Shaping a nanobody against a bacterial FAS1 domain

A phenylalanine was the only aromatic residue at the site studied here, on a bacterial FAS1 domain-containing protein. It lay in a strand, in a patch rich in glycines and threonines. All structures and effects on binding described below came from computational prediction, and none was measured.

The target sequence was: MFAQISTTTQRLKRTLMLATAAVAFAAMPALAHEHGGKKDIVDTAVAAGQFNTLVTAVTAAGLAETLKGEGPFTVFAPNDAAFAKVPKADLDALLADKEKLTAVLTYHVVPGKLMAADLAGKTSLKTVQGGELMLDTSNGVTVDGAKVISADIETSNGVIHVIDSVVLPK

The starting nanobody was: QVQLVESGGGLVQSGDSLRLSCTASGRISRFYLMGWYRQAPGKRRELVADIYISGKTEYADSVKGRFTISRDNTKDTVYLQMNSLKPEDTAVYYCNAKTLSGRDEYWGKGTQVTVSS

A model of the two together, with the target as the first chain:
């Protein structure tokens, strides 16, 4: 009777140790790792469904990996309606010239996290391309005359501001 | 952590050429801006040339027409071709790189360039 009680106690200790290990494993994988829920700038643009031309352009330039990288940075993103204002021949020529396409796309990118409130008091923004976007905040926000039509879309690696026209390096 | 390693410095005569290389331990495509700075004894560190990921370049006035910056993403390397070297080009040359965040900045340890008359 006592020997069986000792054996039962030993099995309960092993069971508790296994349960402790299982609890540690369950706490470890998990919910924190799967919780990384915010999409990066590229995946956010894909998911929104209104940046198909921009996503095509980013892929053609080979910039997708760069724009999925560590941020924060700010993108002034033309939607598909904005790209529709570009004559088809000009858009086709741009998409076929990887060097020029890279310059145009990086002209829409600004280092650092700039929410709409952060733009107040600024007159220009230095771009990743190397040129400057001219800001006007007197009546809404424009960058090189393109209107910001939806601002402050936060992503895991930056901020998207939707613009109504494509802007070109000068 | 990315490391930048300069090479190609040395002692040369006035009028000679040198080519500096800056090789990164990781992909240089993560940097939107890379460049070369120099510091002569008793002077402040100054920009020599930089190159954006777009291919746009900028040069100090003192080196325009003599120096050329380029980048090769397949080799993760930025080059500075220095032609028509002058004694005033004598300095330690440092590689610099900036990420898209605008906050993260990396420096090499530098390479000595000495131009004798």
């Amino acid at each position: 009777m006592f020997a069986q009680i000792s054996t039962t106690t030993q099995r309960l200790k092993r069971t508790l140790m296994l349960a402790t290990a299982a609890v540690a494993f369950a706490a470890m994988p998990a919910l924190a790792h799967e919780h990384g829920g915010k999409k990066d700038i590229v995946d956010t643009a894909v998911a929104a469904g209104q940046f198909n031309t921009l996503v095509t352009a980013v892929t053609a330039a080979g910039l997708a990996e760069t724009l999925k990288g560590e941020g924060p940075f700010t993108v002034f993103a033309p939607n598909d309606a904005a790209f529709a204002k570009v004559p088809k021949a000009d858009l086709d020529a741009l998409l076929a010239d990887k060097e020029k396409l890279t310059a145009v796309l990086t002209y829409h990118v600004v280092p650092g996290k700039l929410m709409a409130a952060d733009l107040a008091g600024k007159t220009s923004l230095k771009t990743v391309q190397g040129g400057e976007l001219m800001l006007d905040t007197s009546n809404g926000v424009t960058v090189d005359g393109a209107k910001v039509i939806s601002a402050d879309i936060e992503t895991s690696n930056g901020v998207i501001h939707v613009i109504d026209s494509v802007v070109l390096p000068k | 952590q990315v490391q930048l390693v300069e090479s190609g410095g040395g002692l040369v005569q006035s009028g000679d050429s040198l080519r500096l290389s800056c090789t990164a331990s990781g992909r240089i495509s993560r940097f939107y801006l890379m460049g070369w700075y120099r510091q002569a004894p008793g002077k402040r560190r100054e920009l020599v040339a930089d190159i954006y990921i777009s291919g746009k370049t900028e040069y100090a006035d003192s080196v325009k027409g003599r120096f050329t910056i380029s980048r090769d993403n397949t080799k993760d390397t930025v080059y500075l071709q220095m032609n028509s070297l002058k004694p005033e080009d004598t300095a330690v040359y440092y590689c610099n790189a900036k990420t898209l965040s605008g906050r993260d900045e990396y420096w090499g340890k530098g390479t000595q360039v000495t131009v004798s008359s």

Numbering runs sequentially along each chain, without an antibody scheme. At the start, the binder's Tyr32 in CDR1 rested against the target's Pro111 and Val128. In CDR2, its Tyr52, Ser54 and Lys56 gathered around the target's Gln129 and Gly130, while CDR3 set Leu100 against that phenylalanine, Phe73. Each trial made replacements in the template, meaning the best design so far, and was compared with it.

Trial 1 changed threonine 99 to serine and aspartate 104 to asparagine, and the variant was predicted to be a much weaker binder than the template. Neither residue at 99 touched the target steadily. Asp104 had sat near the like charge of the target's Glu70, and the neutral asparagine hydrogen-bonded to it instead. That looked favorable, but the binder's Leu100 lost its backbone hydrogen bond to the target's Gly112. Neither replacement could be blamed individually.

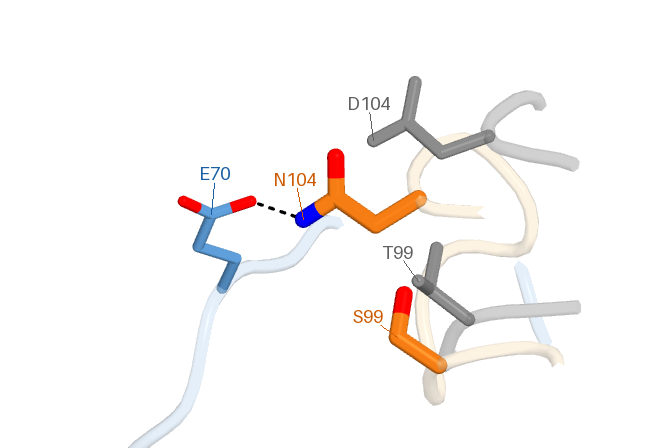
Threonine 99 to serine and aspartate 104 to asparagine near the target's Glu70, with old side chains gray, new ones orange and target residues blue. These views use one predicted model apiece and draw its polar contacts as dashes; only those that persist from model to model count as bonds in the text.

In trial 2, lysine 56 to asparagine gave a variant expected to bind far less tightly than the template. The lysine had lain against the target's Gly130 and hydrogen-bonded to its backbone. Asparagine, probably too short for that job, only grazed Gln129 and Gly130. The backbone bond from the binder's Leu100 to the target's Gly112 also disappeared.

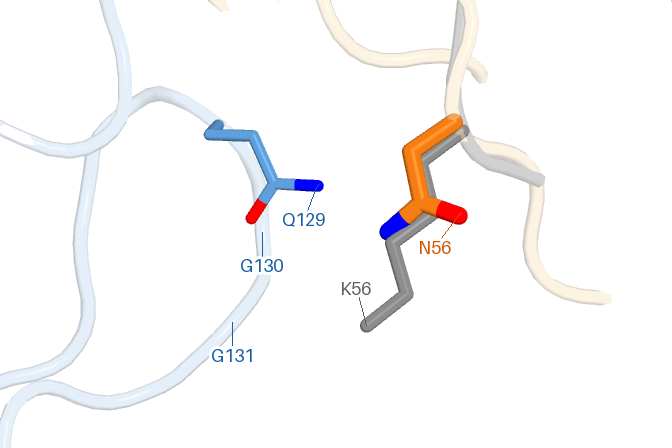
Lysine 56 to asparagine beside the target's Gln129, Gly130 and Gly131.

Trial 3 took tyrosine 52 to leucine, and the computed outcome was strongly negative for binding. The ring had covered the target's Gln129 and Gly130, whereas the leucine variant could not be placed reliably. Glycine leaves the backbone exposed, and a flat ring may fit such a surface better than a branched chain.

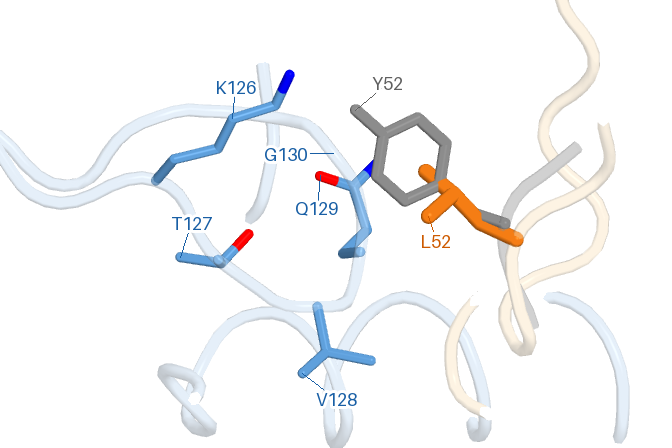
Tyrosine 52 to leucine along the target's Lys126 to Gly130.

Trial 4, tyrosine 32 to isoleucine with leucine 100 to isoleucine, brought a large loss in predicted affinity. Tyr32 had rested on the target's Pro111 and Val128, and Leu100 on its Thr66, Phe73 and Val128. With both altered, no dependable binding arrangement emerged, and their separate effects remained unknown.

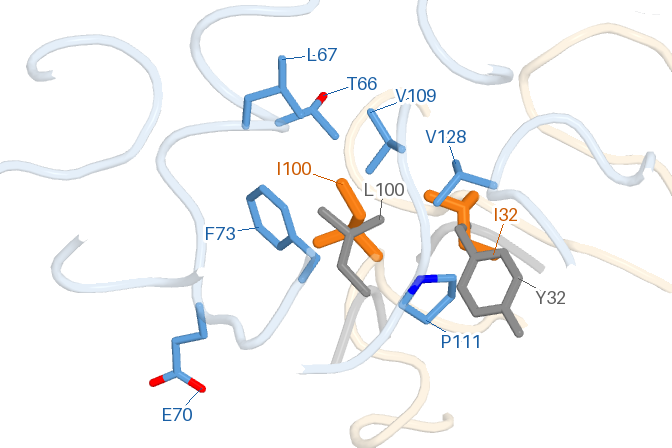
Tyrosine 32 and leucine 100, each to isoleucine, near the target's Thr66, Phe73, Pro111 and Val128.

Introduced in trial 5, tyrosine 32 to histidine severely impaired modelled binding. The smaller, more polar ring still reached the target's Val128 but left Pro111, suggesting that the broader tyrosine was needed to span both. The binder's Arg103 gained a salt bridge to the target's Glu70, while its Leu100 lost the backbone bond to Gly112.

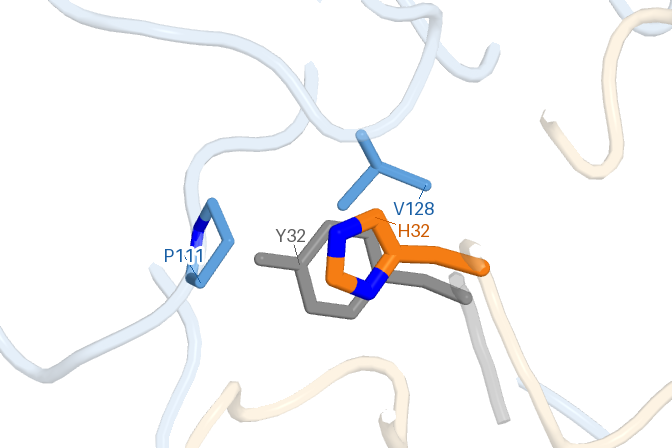
Tyrosine 32 to histidine beside the target's Pro111 and Val128.

With serine 101 changed to asparagine in trial 6, the binder was predicted to outbind the template. Serine had touched the target's Gly71 and formed a backbone hydrogen bond with Gly112. Asparagine kept these, hydrogen-bonded to the Gly71 backbone and reached Pro72. Its longer polar side chain apparently suited this loop, even though the binder's Leu100 slipped off the target's Val128. This variant became the template.

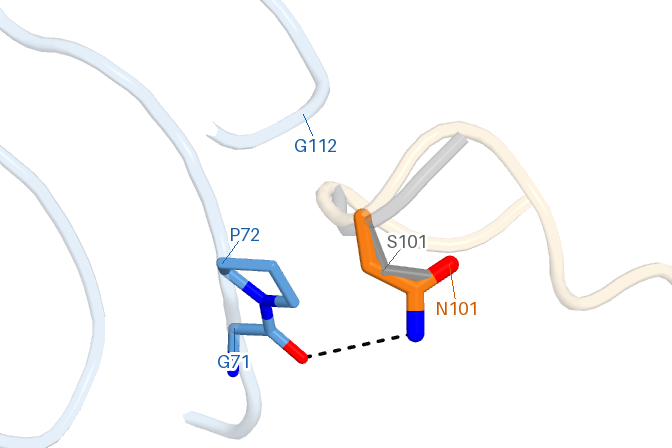
Serine 101 to asparagine among the target's Gly71, Pro72 and Gly112.

Trial 7 combined arginine 27 to aspartate with lysine 56 to arginine, and was predicted to give a weaker binder than the new template. Position 27 made no steady contact before or after. Arg56 still lay against the target's Gly130 but lacked lysine's hydrogen bond, and the binder's Ser29 lost its backbone hydrogen bond to the target's Thr66. Either replacement could have been responsible.

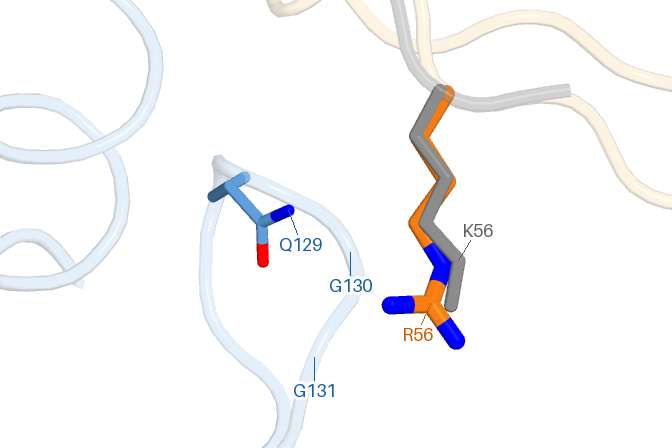
Lysine 56 to arginine beside the target's Gln129, Gly130 and Gly131.

In trial 8, serine 54 to arginine produced a variant expected to bind much less tightly. The serine had fitted against the target's Ala103 and Gln129, hydrogen-bonding to the latter's backbone. The arginine variant had no trustworthy position on the target, perhaps because so long a side chain could not fit beside the helix carrying Ala103.

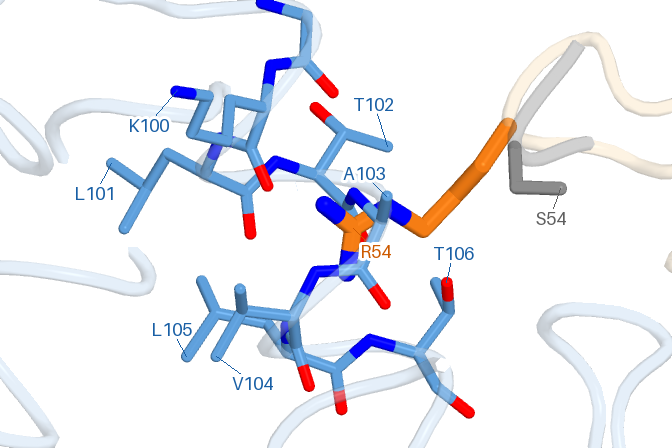
Serine 54 to arginine, laid onto the template's pose, beside the target's helix around Thr102, Ala103 and Thr106.

Trial 9 changed arginine 30 to phenylalanine and leucine 100 to methionine, with a computed outcome that was positive for binding. Position 30 traded a salt bridge with the target's Glu70 for ring contact with Glu65, Thr66 and Gly69. Leu100 had touched the target's Thr66 and Phe73, whereas methionine lay against Phe73 and Val128, its backbone bonded to Gly112. The binder's Asn101 lost its own bond to Gly112, and its Glu58 lost a salt bridge to the target's Lys126. Better nonpolar contact may have outweighed these losses, though this trial could not divide the credit. Both replacements joined Asn101 in the template.

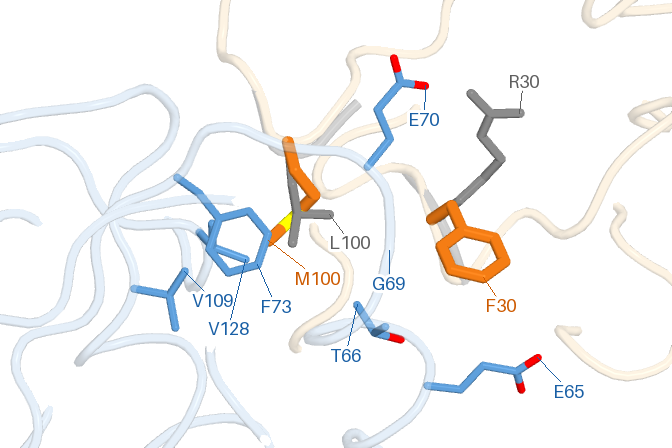
Arginine 30 to phenylalanine and leucine 100 to methionine near the target's Glu65, Thr66, Gly69, Phe73 and Val128.

Trial 10, tyrosine 32 to leucine with methionine 100 to tyrosine, showed a steep loss in predicted affinity. Both original residues had touched the target's Val128, one alongside Pro111 and the other alongside Phe73. The variant's placement was uncertain, so a missing ring at 32 and crowding at 100 both remained possible explanations.

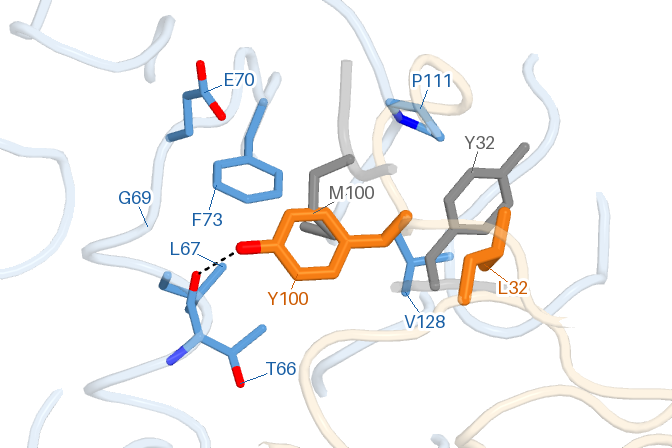
Tyrosine 32 to leucine and methionine 100 to tyrosine near the target's Phe73, Pro111 and Val128.

Introduced together in trial 11, serine 54 to isoleucine and methionine 100 to isoleucine greatly impaired modelled binding. Ser54 had bonded to the backbone of the target's Gln129, and Met100 had reached Phe73 and Val128. No credible complex was found. Isoleucine has no hydroxyl and branches close to the backbone, which could have hurt at either position.

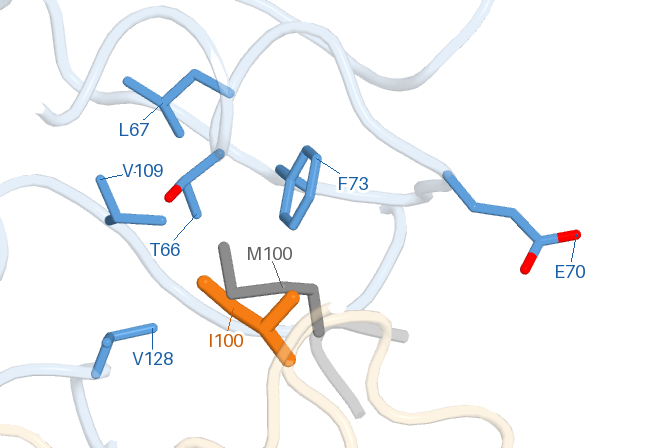
Methionine 100 to isoleucine near the target's Thr66, Phe73 and Val128.

Carrying tyrosine 32 to aspartate and tyrosine 52 to phenylalanine, the binder of trial 12 was expected to fall far short of the template. It could not be docked with confidence. A charge replaced the ring that had faced the target's nonpolar Pro111 and Val128, while the ring over Gln129 and Gly130 lost only its hydroxyl. The first change was chemically harsher, but phenylalanine was not tested alone.

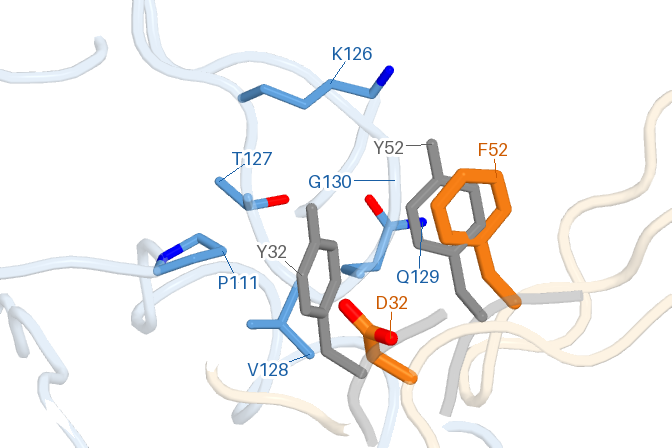
Tyrosine 32 to aspartate and tyrosine 52 to phenylalanine near the target's Pro111, Val128, Gln129 and Gly130.

Trial 13 paired tyrosine 52 to asparagine with glutamate 58 to glutamine, and the variant was predicted to be by far the weaker binder. Its position on the target was unresolved. Glu58 had only brushed the target's Lys126, so removing the ring from Gln129 and Gly130 seemed the likelier cause, although the pairing left this open.

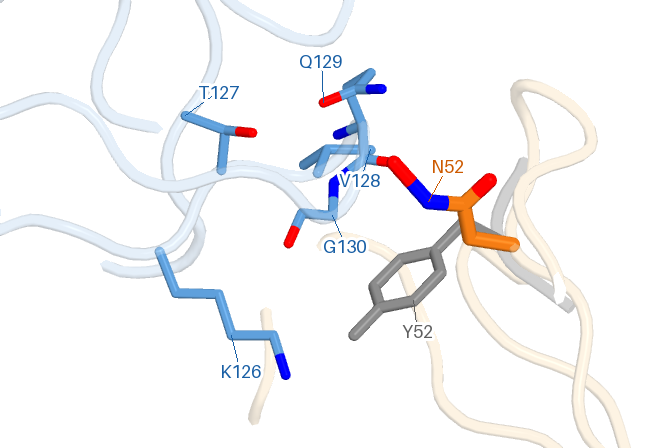
Tyrosine 52 to asparagine along the target's Lys126 to Gly130.

In trial 14, phenylalanine 30 to valine gave a variant expected to bind less tightly than the template. Valine, apparently too short, made no steady contact where the ring had met the target's Glu65, Thr66 and Gly69. The binder's Ser29 and Lys56 also lost their hydrogen bonds to the target's Thr66 and Gly130. Lys56 now touched Gln129, and the Glu58 salt bridge and Asn101 backbone bond returned, evidently without compensating.

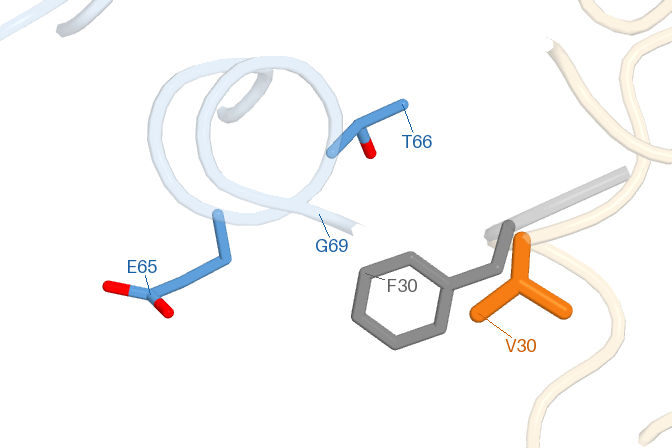
Phenylalanine 30 to valine beside the target's Glu65, Thr66 and Gly69.

Trial 15 returned methionine 100 to leucine, and the computed outcome was negative for binding. Leucine kept the contact with the target's Phe73 and the backbone bond to Gly112, but touched Thr66 in place of Val128. This isolated a contribution from methionine in this template, plausibly because its flexible, unbranched chain bridged Phe73 and Val128 more comfortably.

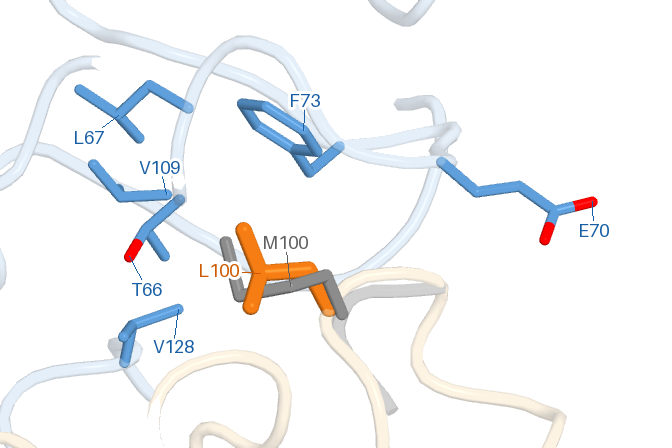
Methionine 100 to leucine near the target's Thr66, Phe73 and Val128.

Trial 16, asparagine 101 to leucine with glycine 102 to threonine, registered a large loss in predicted affinity. Asn101 had leaned on the target's Pro72, and Gly102 had skimmed Pro111 and Gly112. The variant gave no reliable arrangement. Losing the amide, or crowding and stiffening the loop at the glycine, might each have accounted for this.

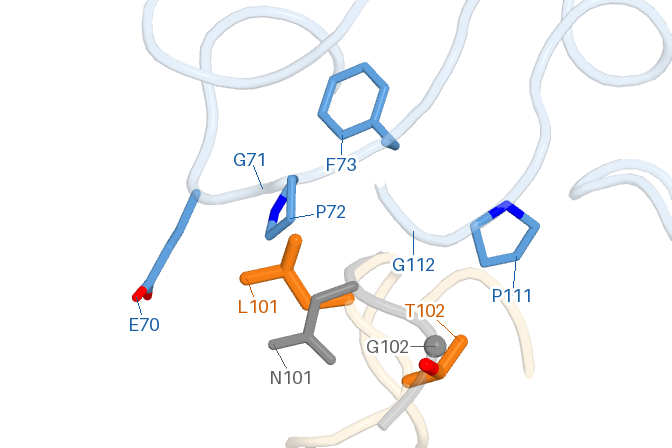
Asparagine 101 to leucine and glycine 102 to threonine, laid onto the template's pose, near the target's Gly71, Pro72, Pro111 and Gly112.

Introduced in trial 17, tyrosine 52 to lysine sharply impaired modelled binding. The ring's contact with the target's Gln129 and Gly130 gave way to a complex too uncertain to interpret. Like leucine, lysine offered no flat face for that surface.

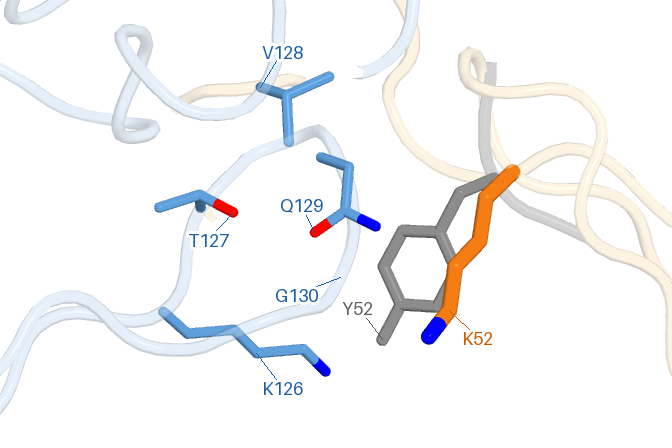
Tyrosine 52 to lysine along the target's Lys126 to Gly130.

The best design overall was that of trial 9, carrying arginine 30 to phenylalanine, leucine 100 to methionine and serine 101 to asparagine. It was predicted to bind better than the start, with a confidently modelled interface.

Its sequence was: QVQLVESGGGLVQSGDSLRLSCTASGRISFFYLMGWYRQAPGKRRELVADIYISGKTEYADSVKGRFTISRDNTKDTVYLQMNSLKPEDTAVYYCNAKTMNGRDEYWGKGTQVTVSS

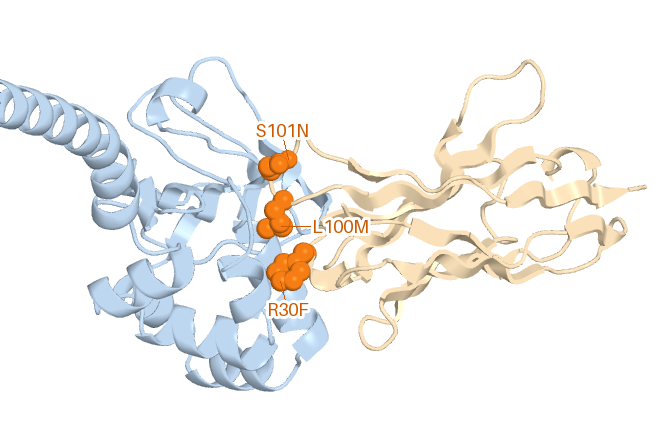
The final complex, with the target pale blue, the binder pale orange and side chains that differ from the start as orange spheres.

Taken together, the predictions favored three aromatic rings on the binder: Phe30 against the target's Glu65, Thr66 and Gly69, Tyr32 across Pro111 and Val128, and Tyr52 over Gln129 and Gly130. In CDR3 they favored flexible, nonpolar methionine at 100, spanning the target's Phe73 and Val128 with its backbone bonded to Gly112, and polar asparagine at 101 beside Pro72. In CDR2 they favored a small serine at 54 and a long lysine at 56, hydrogen-bonded to the target's backbone at Gln129 and Gly130. The binder's Ser29 added a backbone bond to the target's Thr66, and its Arg27 a salt bridge to Glu65, though neither was tested alone.

The predictions argued against shrinking or removing those rings, putting a bulky arginine at 54, or shortening the side chain at 56. Branched or aromatic residues at 100 also fared worse, although only leucine was tried by itself. Extra salt bridges did not rescue variants that had lost ring contact, so the predictions favored close fit and hydrogen bonds to the target's backbone over added charge pairs.